Designing a minibinder against a polysaccharide lyase domain

A tryptophan, the only one in the target sequence, lay in a helix at the site considered here, among polar, charged and hydrophobic residues. The target was the N-terminal alpha-helical domain of a family 8 polysaccharide lyase from Avibacterium avium, and its partner was a minibinder of 65 residues.

Target sequence: MPRFRLSKVMCMLAPVMLASIPTLPVYAETNSVVAVEHAKTQNAYNQILQNWKNHLTGISLDTTNNMANNAKQALLSNDTFDFSEQKTAGAKIRSTVNTIRDLAVGYNKSGSQFYQNQDAKQLIVSSLEKIHIGGYQVGEKEYGNFMSQFLRDIAGYE

Starting binder sequence: MTEEEELVVEVLRAAKNPEDKKVLVRELKKNLGLTAEEVYEIFKENNGEDDPDLEEVIKEVEKEE

Predicted starting complex, target first:
Amino acid sequence: MPRFRLSKVMCMLAPVMLASIPTLPVYAETNSVVAVEHAKTQNAYNQILQNWKNHLTGISLDTTNNMANNAKQALLSNDTFDFSEQKTAGAKIRSTVNTIRDLAVGYNKSGSQFYQNQDAKQLIVSSLEKIHIGGYQVGEKEYGNFMSQFLRDIAGYE
Amino acid sequence: MTEEEELVVEVLRAAKNPEDKKVLVRELKKNLGLTAEEVYEIFKENNGEDDPDLEEVIKEVEKEE
């Protein structure tokens, strides 16, 4: 099961928890612990995501354009998605994820040369798909799924 | 691994440099009600690799406590 579908699970549990607390102490305690942990985790995710976006968007446009330009060049290379070396596959996947992040920041940052650029968006999306497939092949499928959602949120789409 | 532990590990894996790690450690502490040591213990137990940059970041953030 993908680990990064927390928002759907949290939405399904929160209404049950709120309705149960006043009248069913034993049921509320059990659902309260699960629903509290899901709500705490989803709230933390959203706060960290927003603060991370604020941190990344505080970088100058020149730095953003440089990072995103380098990222675009790297993502056009097939070598960037070659995870066949098992000893380094995990580290390489993480490096490629960070490269996608740099382009996604450029895509989402107003005034960037990549701001809302549809070719950049398509490259981000295809790169996320390649990470997902590559993660499956090297046993990192859950990481690929999490990072895909996280990076889409940073880019401000989906 | 719990959802909280997954969040700690995946967020800190996404951080590329020490300054990003420091920002994320502070946010994880604030939002999850953890100490820097607790964040680091969760990461060490579940990441499978040492992260010297994170270790240094944790020491720095601990001084703020």

Every structure and outcome below was a computed prediction, not a laboratory measurement. The starting design could not be placed on the target with confidence. Each mutant carried one replacement in the binder and was compared with its parent, the best design so far.

1. After the replacement of Met1 with Tyr, predicted binding to the target was reduced. An aromatic ring took the place of a flexible side chain in the binder's N-terminal loop. Neither version had a reliable placement, so no contact explained the decline, and Met1 stayed.

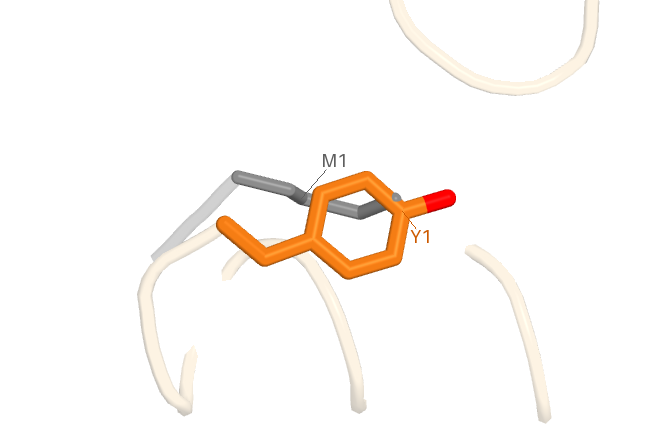
Binder Met1 to Tyr, with the old side chain gray and the new one orange; target residues, blue in the close-ups, are too distant to appear here. Here and below, any dashes link polar atoms that lie close in one sampled model; only those that persist from model to model count as bonds in the text.

2. The predicted outcome of Glu27 to Phe was a loss of binding. This mutant traded a negative charge in the binder's second helix for a hydrophobic ring. Its position on the target remained uncertain, and it was dropped.

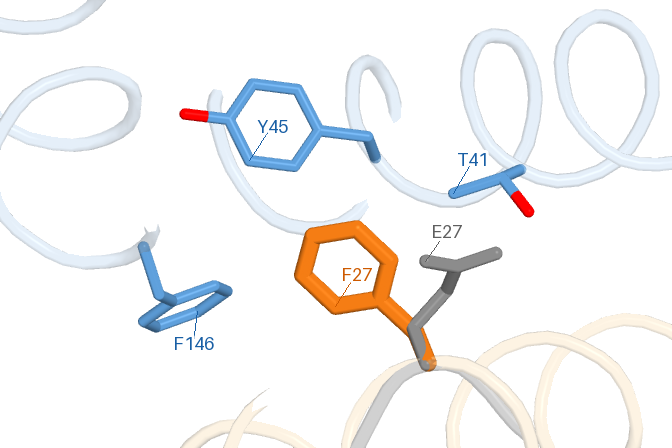
Binder Glu27 to Phe, with target Thr41, Tyr45 and Phe146.

3. With Ala14 to Ser, the target was expected to be held more weakly. Serine favors helices less than alanine does, which may have mattered in the binder's first helix, but there was no dependable interface to inspect. Ala14 was retained.

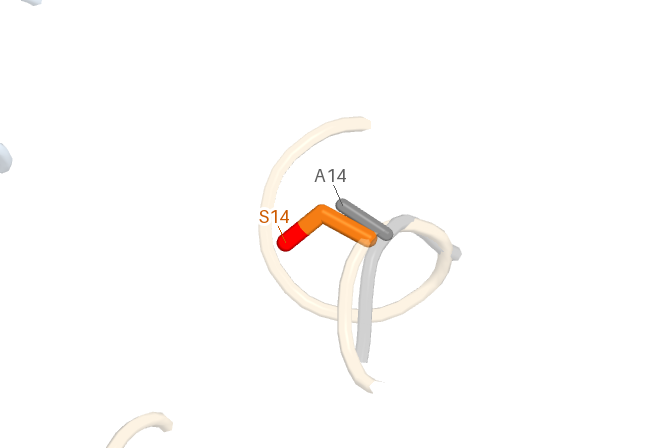
Binder Ala14 to Ser, with no target residue near enough to draw.

4. For Glu10 to Phe, the direction of predicted binding was downward. The new ring on the first helix left the binder's placement unresolved and the cause of the loss unknown. The starting sequence remained the best design so far.

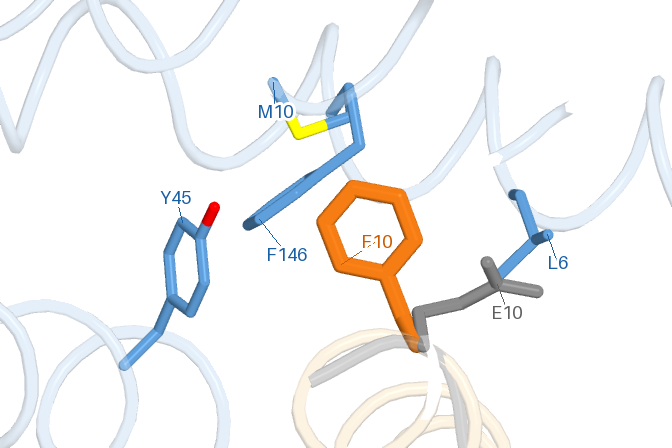
Binder Glu10 to Phe, with target Leu6, Met10, Tyr45 and Phe146.

5. With Val23 to Phe, the modelled complex seemed far more tightly bound. The binder now had a well-defined position, with the new ring on its second helix lying against target Asn51, Trp52 and His55. Phenylalanine reaches farther than valine and offers a flat face, which probably suited the target's tryptophan and histidine rings. This mutant became the best design so far.

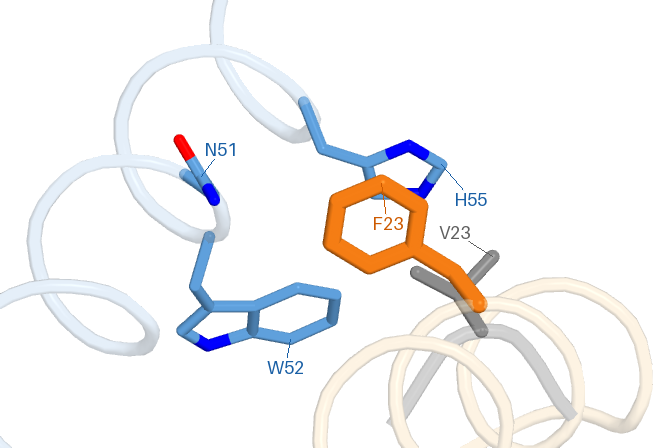
Binder Val23 to Phe, with target Asn51, Trp52 and His55.

6. With Asp20 to Glu, the binder was predicted to hold the target far more firmly. In the second helix, Asp20 had rested against target Trp52, hydrogen-bonded to target His55 and formed a salt bridge with target Arg101. Glu20 kept the packing and the salt bridge, while binder Glu19 took over the bond to the histidine. The extra methylene may have let the acid meet the arginine with better geometry. Glu20 was carried forward alongside Phe23.

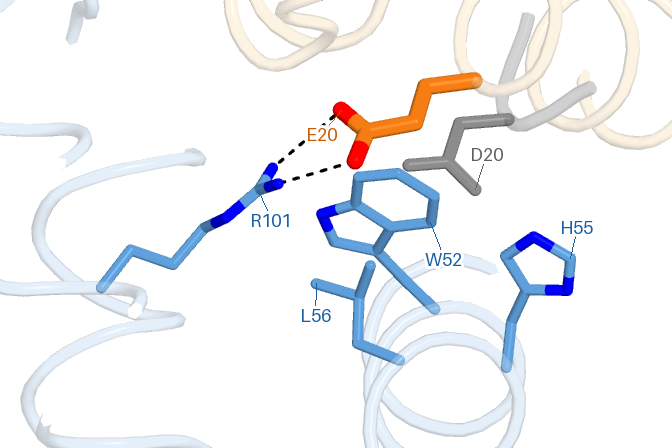
Binder Asp20 to Glu, with target Trp52, His55, Leu56 and Arg101.

7. After Glu4 to Arg, computed binding was essentially unchanged. Glu4, early in the first helix, had formed a salt bridge with target Lys40, whereas arginine only grazed target Thr41. That ion pair apparently contributed little, as is common when water competes for the charges. Glu4 stayed.

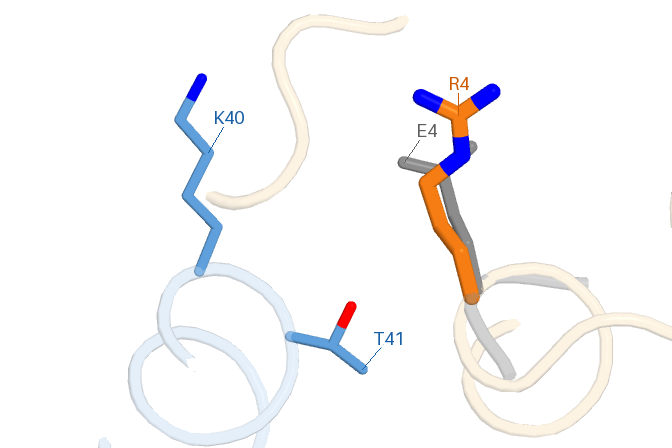
Binder Glu4 to Arg, with target Lys40 and Thr41.

8. The outcome of Glu20 to Lys was a large loss of predicted binding. Glutamate had touched target Trp52 and paired with target Arg101, but with lysine the binder could no longer be placed reliably. A positive charge facing the arginine probably turned attraction into repulsion. The mutant was discarded.

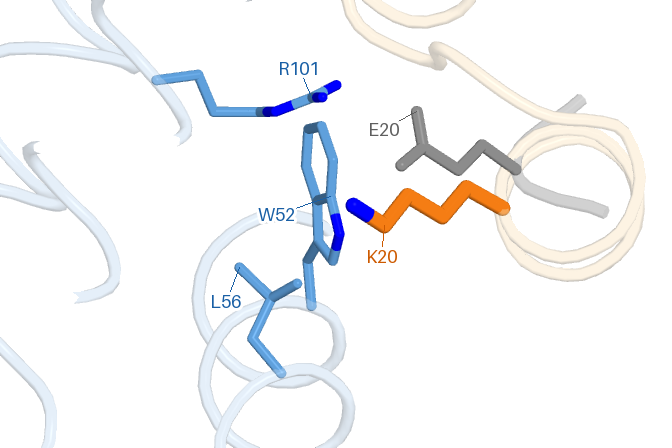
Binder Glu20 to Lys, with target Trp52, Leu56 and Arg101.

9. With Lys16 to Arg, the target was expected to be held about equally tightly. From the loop between the first two helices, Lys16 had leaned on target Asn98 and Arg101 and formed a salt bridge with target Asp102. The new arginine kept the bridge and the Asn98 contact and added a hydrogen bond to that asparagine's backbone, but lost the packing against Arg101. Both side chains put a positive charge near this target arginine, so the balance was plausibly similar. Lys16 was retained.

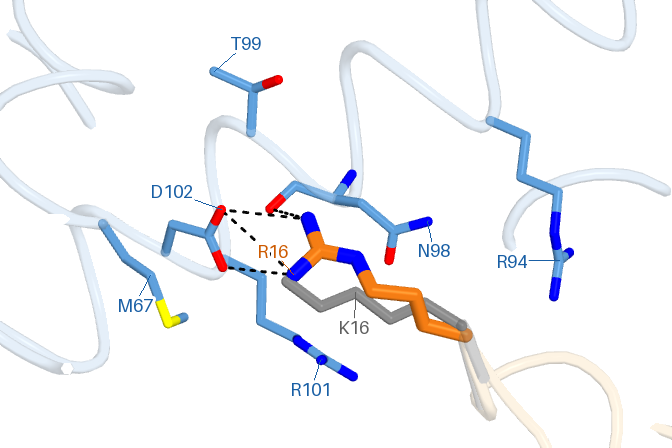
Binder Lys16 to Arg, with target Arg94, Asn98, Arg101 and Asp102.

10. For Glu3 to Arg, predicted binding moved in neither direction. Glu3, in the first helix, had contacted target His38 and Thr41 and hydrogen-bonded to the histidine. Arginine kept only the packing against His38, suggesting that the hydrogen bond was dispensable. The replacement was not adopted.

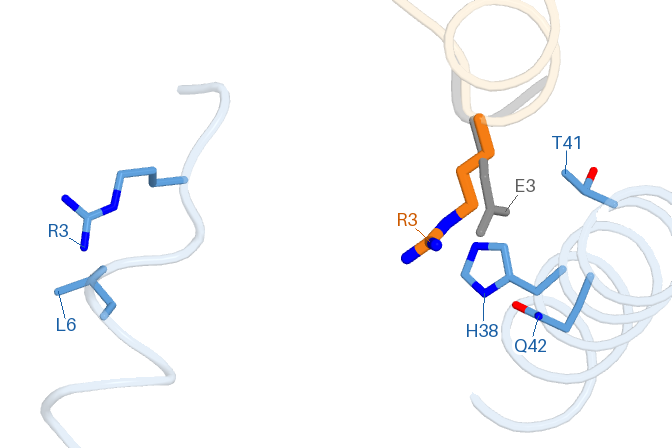
Binder Glu3 to Arg, with target His38, Thr41 and Gln42.

11. With Arg13 to Val, the modelled complex seemed about as tightly bound. Near the end of the first helix, Arg13 had lain against target Lys141 and Glu142, bonded to the backbone of Lys141, and used its own backbone to bond to target Arg94. Valine merely brushed target Glu142 and Tyr143. The contacts did not explain why losing so much cost so little. Arg13 stayed.

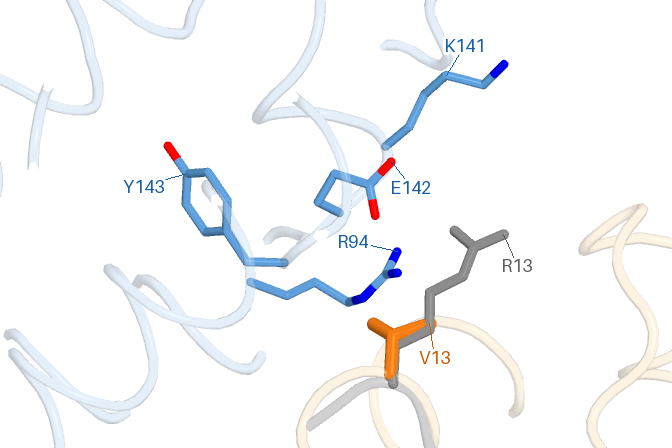
Binder Arg13 to Val, with target Arg94, Lys141, Glu142 and Tyr143.

12. With Leu7 to Ser, the binder was predicted to hold the target about as firmly. Leucine had reached from the first helix to target Thr41, Ala44 and Tyr45, while the small, polar serine met only the tyrosine. Binder Arg13 also lost its hydrogen bond to the backbone of target Lys141. This patch apparently did not require a large hydrophobic partner, but with nothing gained, Leu7 was kept.

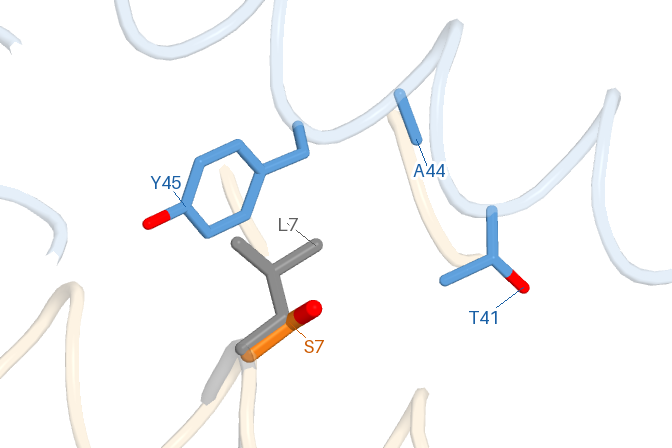
Binder Leu7 to Ser, with target Thr41, Ala44 and Tyr45.

13. After Glu20 to Phe, computed binding was greatly reduced. The arrangement that had set glutamate against target Trp52 and Arg101 gave way to an uncertain one. Although a ring can stack with tryptophan, it cannot form a salt bridge, and its bulk may also have fitted poorly. Glu20 was retained.

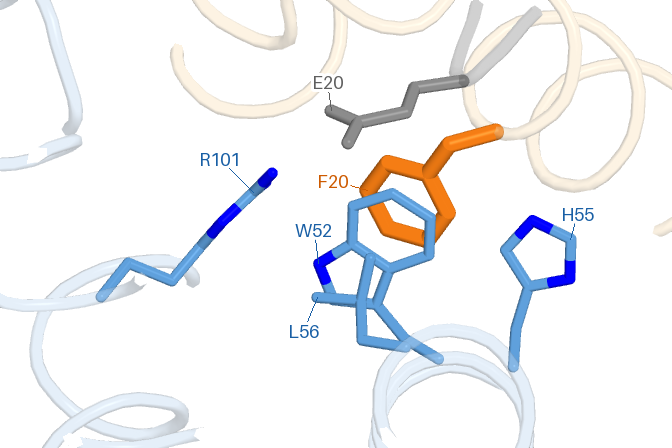
Binder Glu20 to Phe, with target Trp52, His55, Leu56 and Arg101.

14. The predicted outcome of Glu20 to Gln was a loss of binding. Glutamine still rested on target Trp52, but the salt bridge with target Arg101 became a hydrogen bond, and binder Lys16 stopped packing against that arginine. Since glutamine has nearly the shape of glutamate, the result pointed to the value of the negative charge. The surviving contacts may explain why it fared less badly than lysine or phenylalanine. Glu20 again stayed.

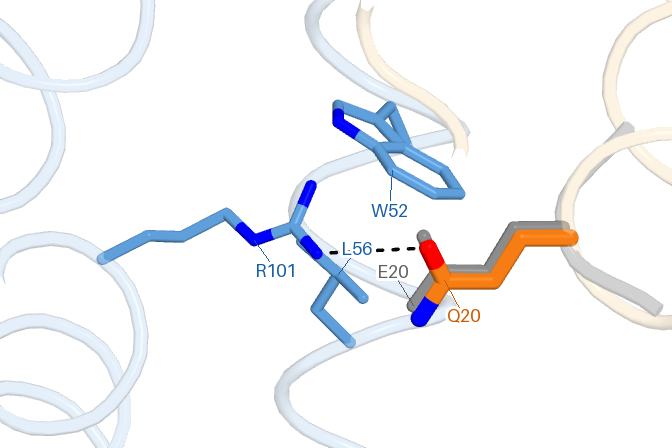
Binder Glu20 to Gln, with target Trp52, Leu56 and Arg101.

15. With Glu6 to Asp, the expected hold on the target stayed much the same. Neither acid made a lasting target contact from this position in the first helix, so shortening the side chain presumably disturbed little. The mutant was set aside.

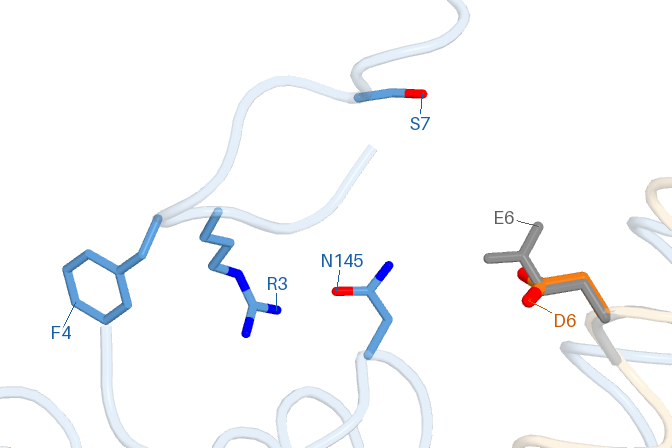
Binder Glu6 to Asp, with target Arg3, Phe4, Ser7 and Asn145.

16. For Glu27 to Lys, the direction of predicted binding was steeply downward. One helical turn beyond binder Phe23, Glu27 had fitted against target Ile48 and Asn51 and hydrogen-bonded to the asparagine. The lysine mutant had no trustworthy placement and was discarded. A hydrogen-bond acceptor may be needed here, since neither lysine nor the phenylalanine tried earlier offers one, although that earlier mutant came from a parent with no defined interface.

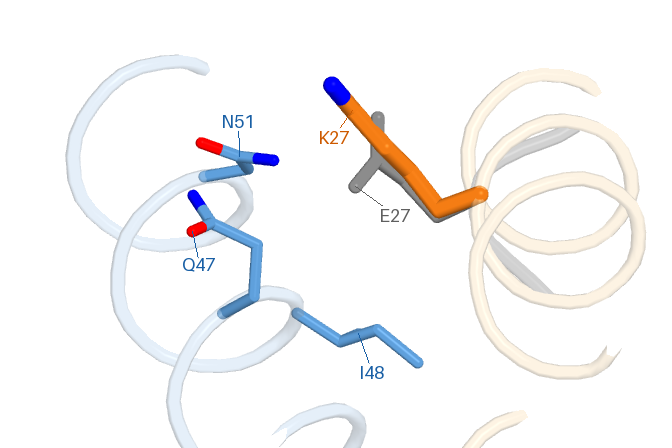
Binder Glu27 to Lys, with target Gln47, Ile48 and Asn51.

17. With Leu32 to Glu, the complex seemed about as tightly bound in the prediction. Both side chains touched target Ala44 from the end of the second helix. The methylenes of glutamate could probably cover so small a partner as well as leucine did. Leu32 remained.

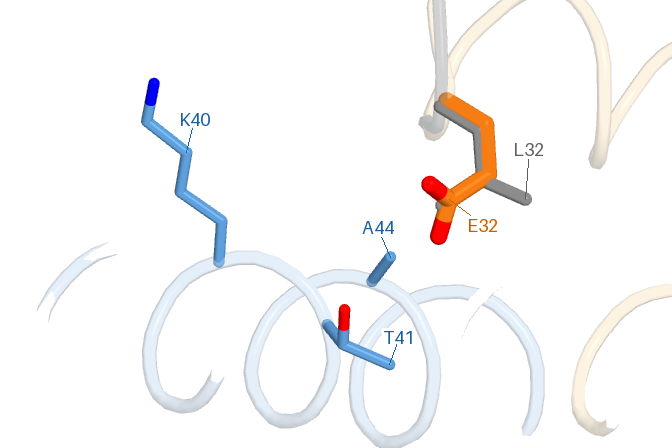
Binder Leu32 to Glu, with target Lys40, Thr41 and Ala44.

18. With Glu3 to Thr, the modelled binder held the target about as firmly. Threonine gave up glutamate's hydrogen bond and packing with target His38 and only skimmed target Thr41, while binder Met1 came to rest on the histidine. That contact may have compensated, but the similar result with arginine suggested a tolerant position. Glu3 was kept.

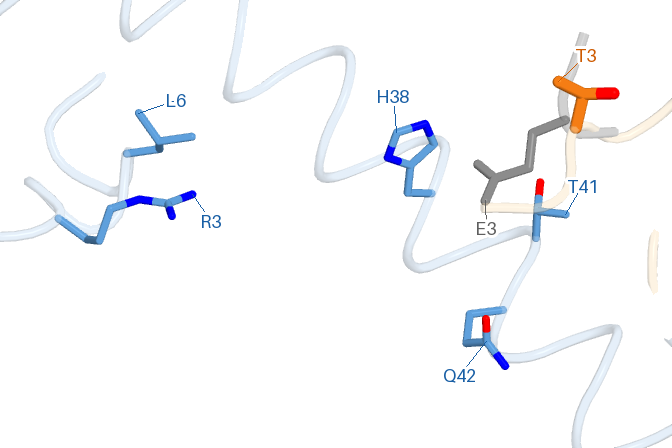
Binder Glu3 to Thr, with target His38, Thr41 and Gln42.

The best design overall was mutant 6, which combined Val23 to Phe with Asp20 to Glu. Its interface was predicted with confidence, and its computed binding was far better than that of the starting design.

Final binder sequence: MTEEEELVVEVLRAAKNPEEKKFLVRELKKNLGLTAEEVYEIFKENNGEDDPDLEEVIKEVEKEE

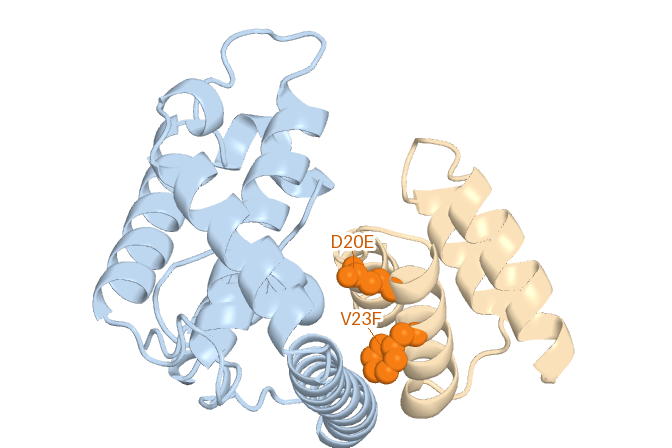
The whole final complex, with the target pale blue, the binder pale orange and the changed binder side chains, Glu20 and Phe23, as orange spheres.

Against this target, the predictions favored three side chains on one face of the binder's second helix. Position 23 did best with an aromatic ring against target Asn51, Trp52 and His55. Position 20 favored glutamate beside target Trp52 and Arg101, apparently for both its charge and its length. Position 27 also favored glutamate, which lay against target Ile48 and hydrogen-bonded to target Asn51.

Around these, binder Val11, Leu24 and Leu28 covered the hydrophobic surface of target Ile48, Trp52 and Phe146, though none was tested. Binder Glu10 bonded to the backbone of target Asn145 and Phe146, and binder Ala14 sat against that phenylalanine. Both seemed worth keeping, although their replacements were tried only in the starting design. Binder positions 3, 4, 6, 7, 13, 16 and 32 tolerated the single replacements tried, without benefit. Above all, the predictions favored avoiding lysine at binder position 20 or 27, a ring, a neutral amide or the shorter acid at position 20, and a return to the small valine at position 23.